Nanobody variants against RNA polymerase sigma factor RpoE

The target is RNA polymerase sigma factor RpoE from Planctomycetia.

Target sequence: MTQFPETRESLIVQVKNPEDRAAWEQFVSIYRPVIFRTAVARGLQDADAQDLAQQVLLAVASAIGDWEKRDGATRFRHWLARVTRNAIVNALSRGPKDPAAGGSSVQQLLAQFQQTDPETESLIDWEYRRQLYQQAAKIVRSDVQPDTWRAFELTVIDGQSNRAAADQLGKSLGTIYTARCRIMQRLRDVIAELEASEA

Starting nanobody, numbered sequentially along the chain: EVQLVESGGGLVQPGGSLTLSCAASGFTSNPDAPAWYRQAPGKKRELVAGILHIGLTYYADSVKGRFTISRDNAKNSVYLQMNSLRAEDTAVYYCAAIRFFRDPYSFKGYWGQGTLVTVSS

Backbone model:
């Protein structure tokens, strides 16, 4: 049996290989919702935001092979924000969509990388945090007993008291408190792991 | 259906304090990841602060140390405590949130109507 050195390449490095389907699926699961929600926050209607997300993902695929983290001042999300901002500006500056019109050229989006957009960077950062929370929630829900997750849902999401949740689930107050604290800590841990694996 | 209603806006002097509230109603659970946005006259809407159910927060650099976001799950409410207010904080403040669904691409966004904060002497 041959043991290979375990490679701890970031997700961003992995997607430089266009043949790495698993890495691209994971990348899209994170970043498509981020791009979409950023576009909606900037004023696009849902259909236009879906088209924009596809255009930005295509631009990333075309450009990621040449992307370098050179001097520590540029991070992938800053680069993504510039691409996304350019796509948003192009989408908002066009008139009503012609059904025969296609999306913006990938090359047109890439040509506009030089502008900074602090507002779009802030939106990308916030939407990324929201997406990591959703991903972490799905992982933690699948990893715990249903009643443990229900205790968290009832108290933290639904806002019920610990006593009301205990009564509803037929559990002690101590059980509810312990379950809630464990879920919250697991969520924080998984979010940190997801964020670290991307960098 | 989720409805978000802001309150607590008004006129305040520079250096003053104000607490904004956002009540979420008309549903069985709190909205996911609520946030506050603001829009000053002639400016684009900007994110001010956000909070996750697990207590992780985000603040814009312009408000760090002066503003605090918090939530009360029992009251389905989100708050923005604004201290050391400045003229540039004058804006309409919007509460916003989303609700995630179980499939990875489904969500629904909600916005409040906004509450005006005016900081002037």
């Amino acid at each position: 049996m041959t043991q290979f050195p375990e490679t701890r390449e970031s997700l961003i490095v992995q997607v430089k290989n266009p043949e790495d389907r698993a890495a691209w699926e994971q990348f899209v699961s994170i970043y498509r919702p981020v791009i979409f929600r950023t576009a909606v926050a900037r004023g696009l209607q849902d259909a236009d935001a879906q088209d924009l997300a596809q255009q930005v993902l295509l631009a990333v695929a075309s450009a990621i092979g040449d992307w370098e983290k050179r001097d520590g001042a540029t991070r992938f999300r800053h680069w993504l924000a510039r691409v996304t901002r350019n796509a948003i500006v192009n989408a908002l500056s066009r008139g009503p969509k012609d059904p025969a019109a296609g999306g913006s050229s990938v090359q047109q989006l890439l040509a506009q990388f030089q502008q900074t957009d602090p507002e779009t960077e802030s939106l990308i950062d916030w939407e990324y945090r929201r997406q990591l929370y959703q991903q972490a929630a799905k992982i933690v829900r699948s990893d715990v007993q249903p009643d443990t997750w229900r205790a968290f849902e009832l108290t933290v999401i639904d806002g019920q008291s610990n006593r009301a949740a205990a009564d509803q689930l037929g559990k002690s107050l101590g059980t509810i408190y312990t379950a809630r604290c464990r879920i919250m800590q697991r969520l924080r841990d998984v979010i940190a792991e997801l964020e670290a694996s991307e960098a | 259906e989720v409805q978000l209603v802001e309150s607590g806006g008004g006129l305040v002097q520079p250096g003053g304090s104000l607490t904004l509230s956002c009540a979420a109603s008309g549903f069985t659970s709190n909205p996911d990841a609520p946030a506050w946005y603001r829009q000053a006259p002639g400016k684009k809407r900007e994110l001010v602060a956000g909070i996750l159910h697990i207590g992780l927060t985000y603040y814009a650099d312009s408000v760090k140390g002066r503003f605090t976001i918090s939530r009360d799950n029992a009251k389905n409410s989100v708050y923005l405590q604004m201290n050391s207010l400045r003229a540039e904080d004058t804006a309409v403040y919007y509460c916003a949130a989303i609700r995630f669904f179980r499939d990875p691409y489904s969500f629904k966004g909600y916005w409040g109507q906004g509450t005006l904060v005016t900081v002037s002497s």

All structures and binding outcomes here are computed predictions rather than measurements.

1. The first design makes D103S in the binder's CDR3, where the aspartate only grazes target Q134. Going by the prediction, D103S probably leaves the binder holding the target less tightly. The variant cannot be placed reliably, and such a faint original contact does not explain the loss. The starting nanobody remains the parent sequence.

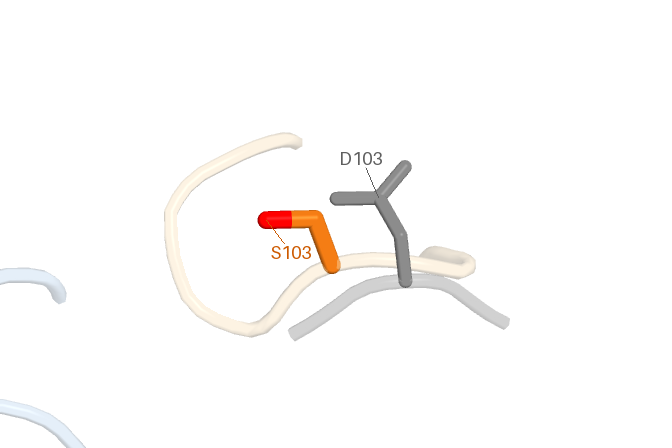
D103S overlaid on the parent's pose, with the old side chain gray and the new one orange; target residues, blue in the close-ups, are too distant to appear here. Dashes in these pictures mark polar contacts in a single prediction; the text counts only contacts that most of the models share.

2. F107P replaces a CDR3 phenylalanine that rests against target F36 and R37. The predicted outcome is a looser binder than the parent sequence, so the mutation is dropped. No dependable pose emerges, but proline removes the aromatic surface and restricts the backbone, and either could be costly.

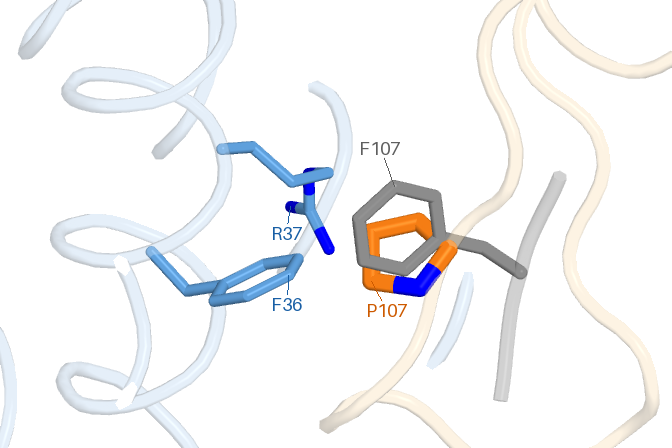
F107P overlaid on the parent's pose, beside target F36 and R37.

3. H53I changes a CDR2 histidine lying against target Y133, V156 and I157. With this mutation, predicted binding improves, and the design becomes the parent sequence. The isoleucine contacts target Y133 and V156, while binder N73 loses its hydrogen bond to the target's V156 backbone. A branched, nonpolar side chain plausibly suits this hydrophobic patch better than a polar imidazole.

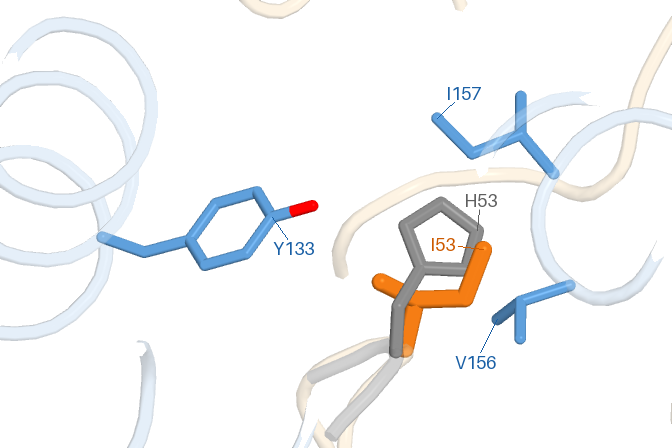
H53I with target Y133, V156 and I157.

4. This design combines I54Y, Y58L and R102E. In CDR2, I54 sits against target Y133, M184, L187 and R188, and Y58 against target S122, D125, W126 and R129; R102 in CDR3 has no steady partner. Together, the mutations are expected to leave the binder holding far less tightly, and none is kept. Without a trustworthy pose, this design cannot show how the three share the blame.

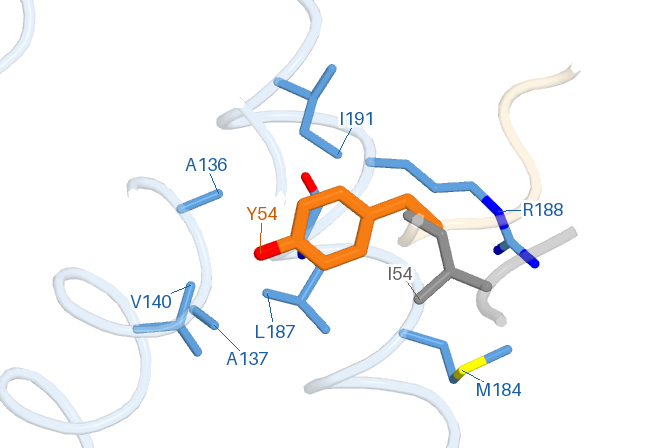
I54Y overlaid on the parent's pose, among target residues including M184, L187, R188 and I191.

5. Y58L now comes alone, removing the CDR2 ring that spans target S122, D125, W126 and R129. The computed verdict is a looser binder, and the parent sequence stays. The variant's pose is uncertain, though leucine presumably covers less of this helix than tyrosine does. The loss is smaller than in design 4, suggesting that at least one of the other mutations there also hurts.

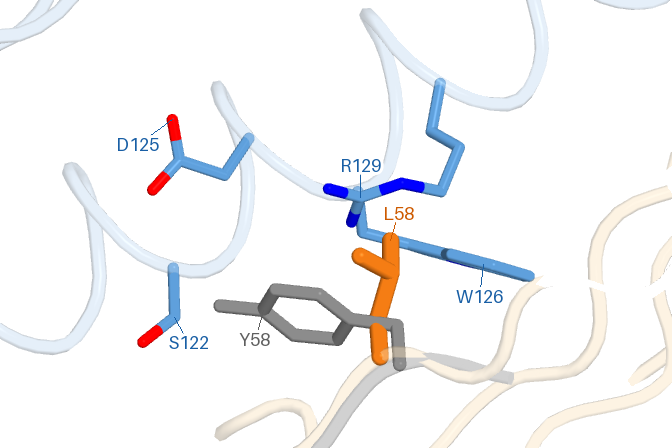
Y58L overlaid on the parent's pose, with target S122, D125, W126 and R129.

6. F100D puts an acid in place of a CDR3 phenylalanine that just brushes target Q134. Here, modelled binding improves greatly, and F100D is carried forward. The aspartate has no steady contact in this model. Elsewhere, binder D32 gains a hydrogen bond to target Q134 and binder K44 a salt bridge to target D117, although some packing on target E119 and S122 goes. Trading an underused hydrophobic ring for a negative charge may suit this arginine-rich surface, but no direct contact establishes that.

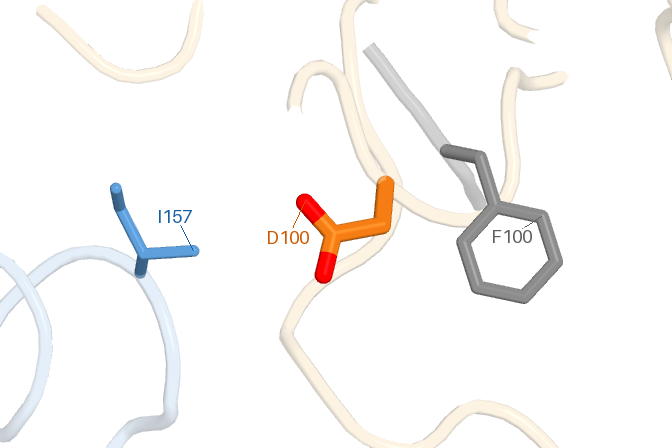
F100D with target I157.

7. G50V adds a side chain to a CDR2 glycine that hardly reaches target W126. In the model, this probably leaves the binder gripping less tightly, so the glycine stays. Valine does pack against target W126, but the pose shifts, and binder L52 loses that tryptophan while binder Y37 picks it up. The likely reading is that glycine leaves room for the large indole ring.

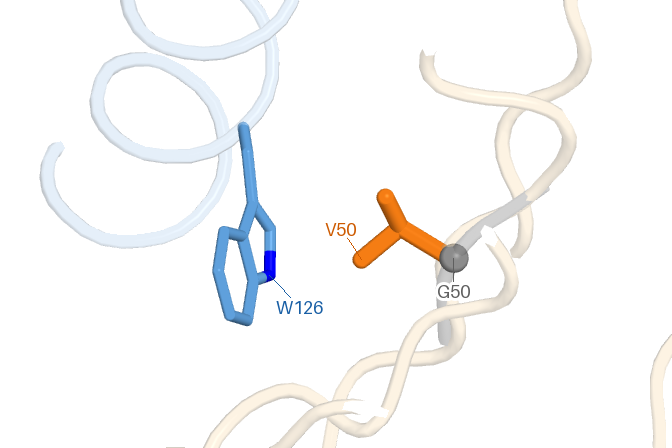
G50V beside target W126, with the parent overlaid on the new pose.

8. I98W enlarges a CDR3 residue that leans on target R130. The predicted result is a binder about on par with the parent sequence, which is retained. Tryptophan keeps the same contact, while binder I54 and Y58 gain packing on target F152 and D125, respectively. The position seems to have room for bulk without rewarding it.

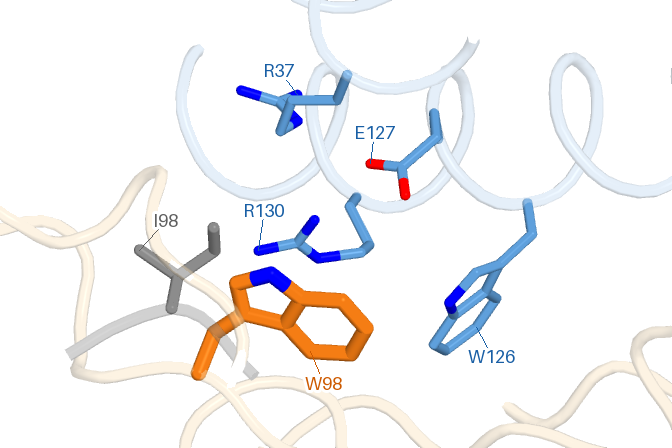
I98W with target R37, W126, E127 and R130.

9. I54Y is tested singly. This CDR2 isoleucine nestles against target Y133, M184 and L187, and its backbone hydrogen-bonds to target R188. With tyrosine here, predicted binding suffers badly, and the mutation is discarded. The ring reaches target Y133, M184, R188 and I191, but the L187 contact and the backbone bond disappear. It is probably too long to sit as isoleucine does.

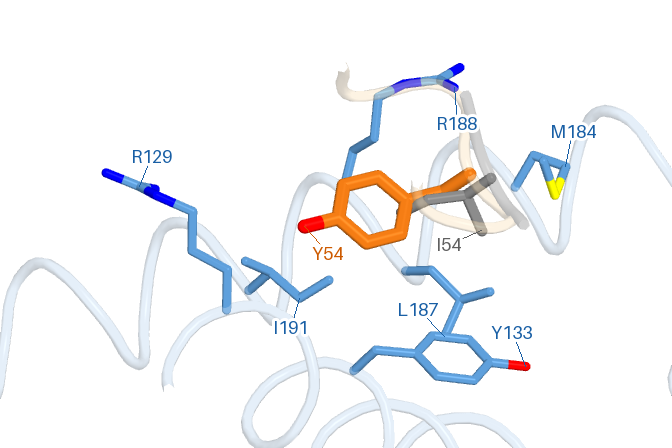
I54Y with target R129, Y133, M184, L187, R188 and I191.

10. P34M in CDR1 comes with R102H and S106V in CDR3. Binder P34 and S106 only skim target W126 and R37, respectively. Binder R102 forms salt bridges with target E153 and D158 and touches I157, but also lies near the target's positively charged R150. The trio probably tightens binding, according to the model, and becomes the parent sequence. The binder's M34 and V106 remain marginal contacts, and its H102 has no steady partner, while its D100 gains a salt bridge to target R37. That bridge and reduced repulsion may outweigh the lost interactions, though no single mutation can be credited.

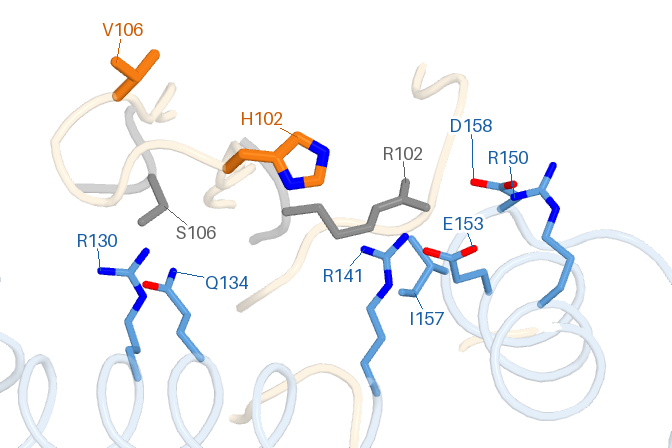
R102H and S106V with target residues including R150, E153, I157 and D158.

11. N30S, L52N and Y105A alter all three CDRs. Binder N30 hydrogen-bonds to the backbone of target V156 and I157, binder L52 lies against target W126, R130 and Y133, and binder Y105 covers target R32, P33 and F36. The computed outcome is a far looser binder, and the set is rejected. In the binder, S30 keeps only the backbone-to-backbone bond, while N52 and A105 scarcely reach the target. Losing two packing side chains is a plausible cause, but the effects are not separated.

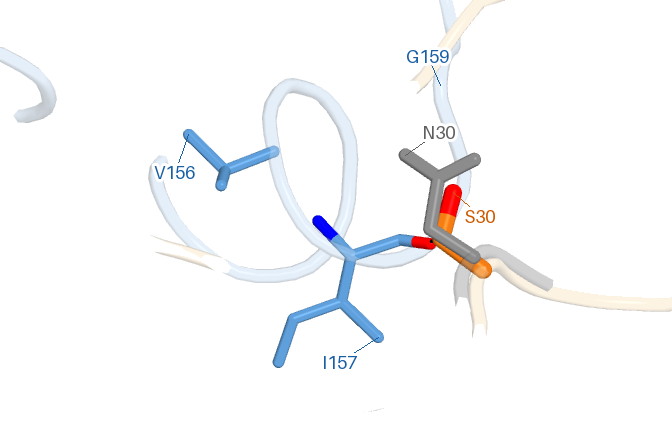
N30S with target V156, I157 and G159.

12. Next come L52I and I53G in CDR2, with I98D in CDR3. The leucine contacts target W126, R130 and Y133, binder I53 contacts target Y133, V156 and I157, and binder I98 contacts target R130. For this combination, expected binding suffers, and the parent sequence stands. Binder I52 keeps the leucine's partners, and the new aspartate forms salt bridges with target R37 and R130. However, the glycine makes little contact, and binder I54 loses its backbone bond to target R188. The added charge pairs apparently cannot make up for a less snug CDR2.

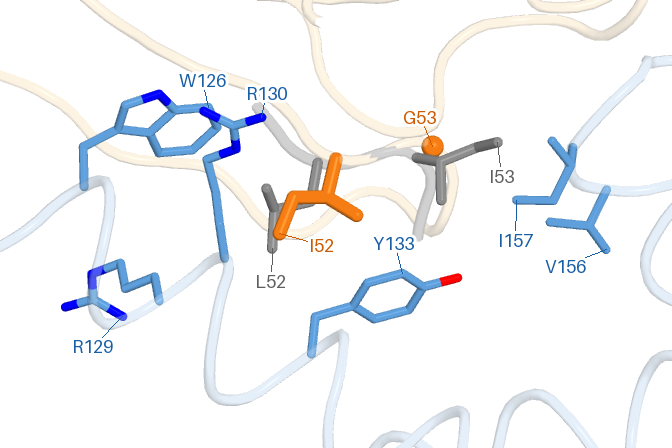
L52I and I53G with target W126, R129, R130, Y133, V156 and I157.

13. A33S adds a hydroxyl to a CDR1 alanine resting on target W126. It is predicted to leave the binder holding about as tightly as before, and it is not adopted. Serine keeps that contact and adds packing and a hydrogen bond to target R130. The new bond may only repay the cost of stripping water from the hydroxyl.

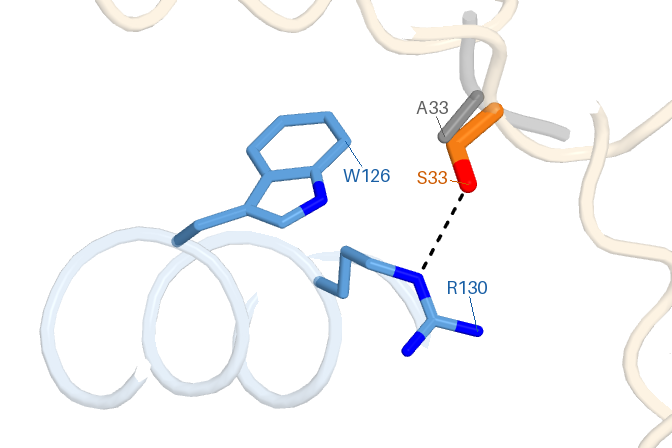
A33S with target W126 and R130.

14. S29G, G50Y and P104A arrive together. S29 in CDR1 touches target I157, and G50 in CDR2 grazes target W126. P104 in CDR3 sits on target P33, with a backbone hydrogen bond to target R37. The modelled result is a much looser binder, so the parent sequence is unchanged. The tyrosine packs against target W126 and bonds to the target's D125 backbone, but the pose moves and the other two new residues make only glancing contact. The shift echoes G50V and suggests crowding, although extra loop flexibility could contribute.

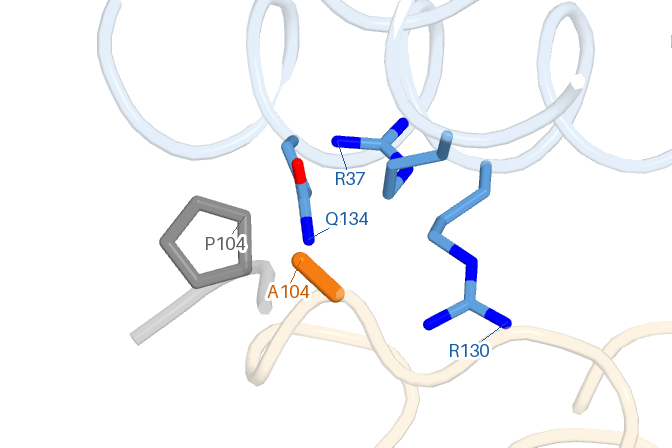
P104A with target R37, R130 and Q134, with the parent overlaid on the new pose.

15. I53A trims the CDR2 side chain that covers target Y133, V156 and I157. On the computed evidence, it probably leaves the binder attached far less tightly, and isoleucine is kept. Alanine manages only a light touch on target V156. Along with H53I, this suggests that the patch needs enough nonpolar bulk to cover it.

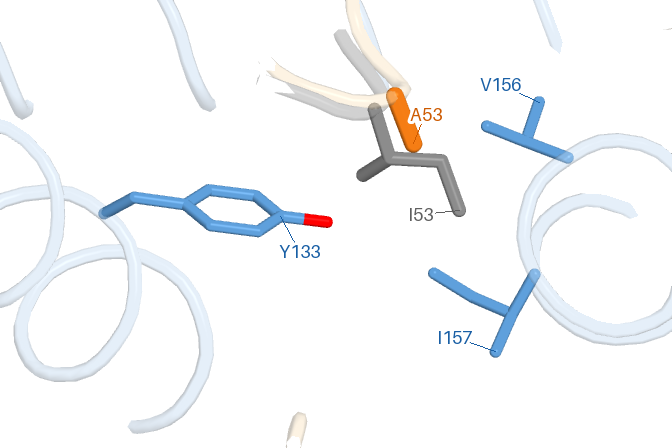
I53A with target Y133, V156 and I157.

16. I51S changes a CDR2 residue with only slight contact to target W126. The prediction is a far looser binder than the parent sequence, and the mutation is dropped. Serine makes the same slight contact, so the interface does not explain the result. This position usually points into a nanobody's core, and a small polar residue might undermine support for CDR2.

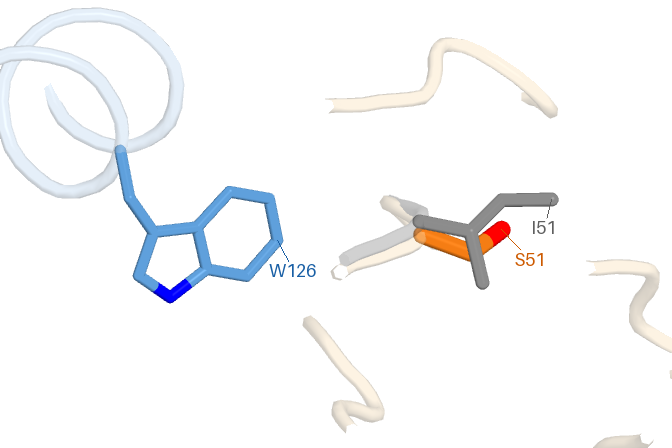
I51S with target W126.

17. I54W replaces the CDR2 isoleucine seated among target Y133, F152, M184 and L187, whose backbone bonds to target R188. With tryptophan, computed binding suffers heavily, and the parent sequence stays. The indole contacts target Y133, M184, L187 and I191, but loses F152 and the backbone bond. Both aromatic replacements break that bond, suggesting that a large ring pushes the loop out of position.

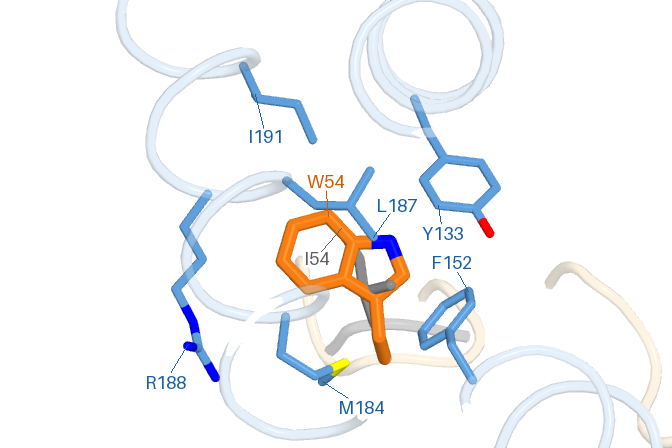
I54W with target Y133, F152, M184, L187, R188 and I191.

18. L52I in CDR2 is combined with D100K and Y105F in CDR3. The leucine meets target W126, R130 and Y133, and the tyrosine meets target R32, P33 and F36. The aspartate forms salt bridges with target R37 and R130 and a hydrogen bond with target Q134. These mutations are expected to leave the binder holding far less tightly, and none is kept. Binder I52 and F105 retain the old partners and add target R129 and Q50, respectively, whereas the lysine finds no steady contact. Charge reversal beside two arginines is the likeliest cause, though it is not tested alone.

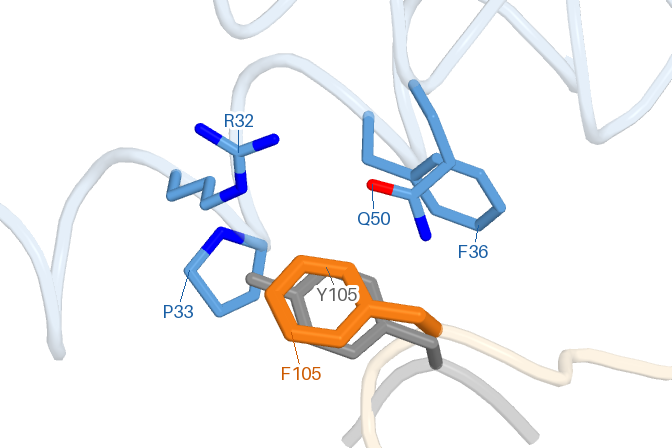
Y105F with target R32, P33, F36 and Q50.

The best overall is design 10, which carries P34M, H53I, F100D, R102H and S106V. It is predicted to bind far more tightly than the starting nanobody, and its interface is modelled with confidence.

Final sequence: EVQLVESGGGLVQPGGSLTLSCAASGFTSNPDAMAWYRQAPGKKRELVAGILIIGLTYYADSVKGRFTISRDNAKNSVYLQMNSLRAEDTAVYYCAAIRDFHDPYVFKGYWGQGTLVTVSS

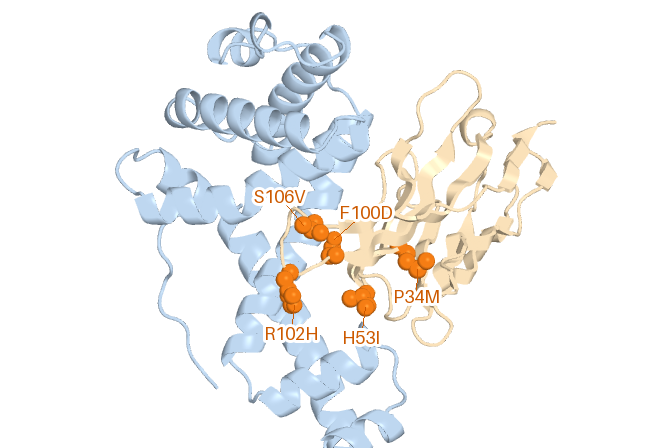
The final complex, with the target pale blue, the binder pale orange and the side chains that differ from the start as orange spheres.

Against this target, the predictions favor a closely fitted, largely hydrophobic CDR2. Isoleucine at binder position 53 covers target Y133, V156 and I157. Another at 54 fits among target Y133, F152, M184 and L187 while preserving the backbone bond to target R188. Binder L52 and Y58 lie along the helix bearing target W126, and glycine at 50 appears to leave that tryptophan room.

In CDR3, the predictions favor aspartate at 100, facing target R37 and R130, and aromatic rings at 105 and 107 around target F36. The evidence for 105 comes only from contacts and combined mutations. Binder positions 33 and 98 accept serine and tryptophan, respectively, without a clear gain.

The changes to avoid in the binder, on these predictions, are added bulk at 50, small residues at 53, large rings at 54, loss of the ring at 58 or 107, and probably a positive charge at 100. Binder I51 and D103 are also best kept, since serine at either weakens predicted binding even though they hardly touch the target.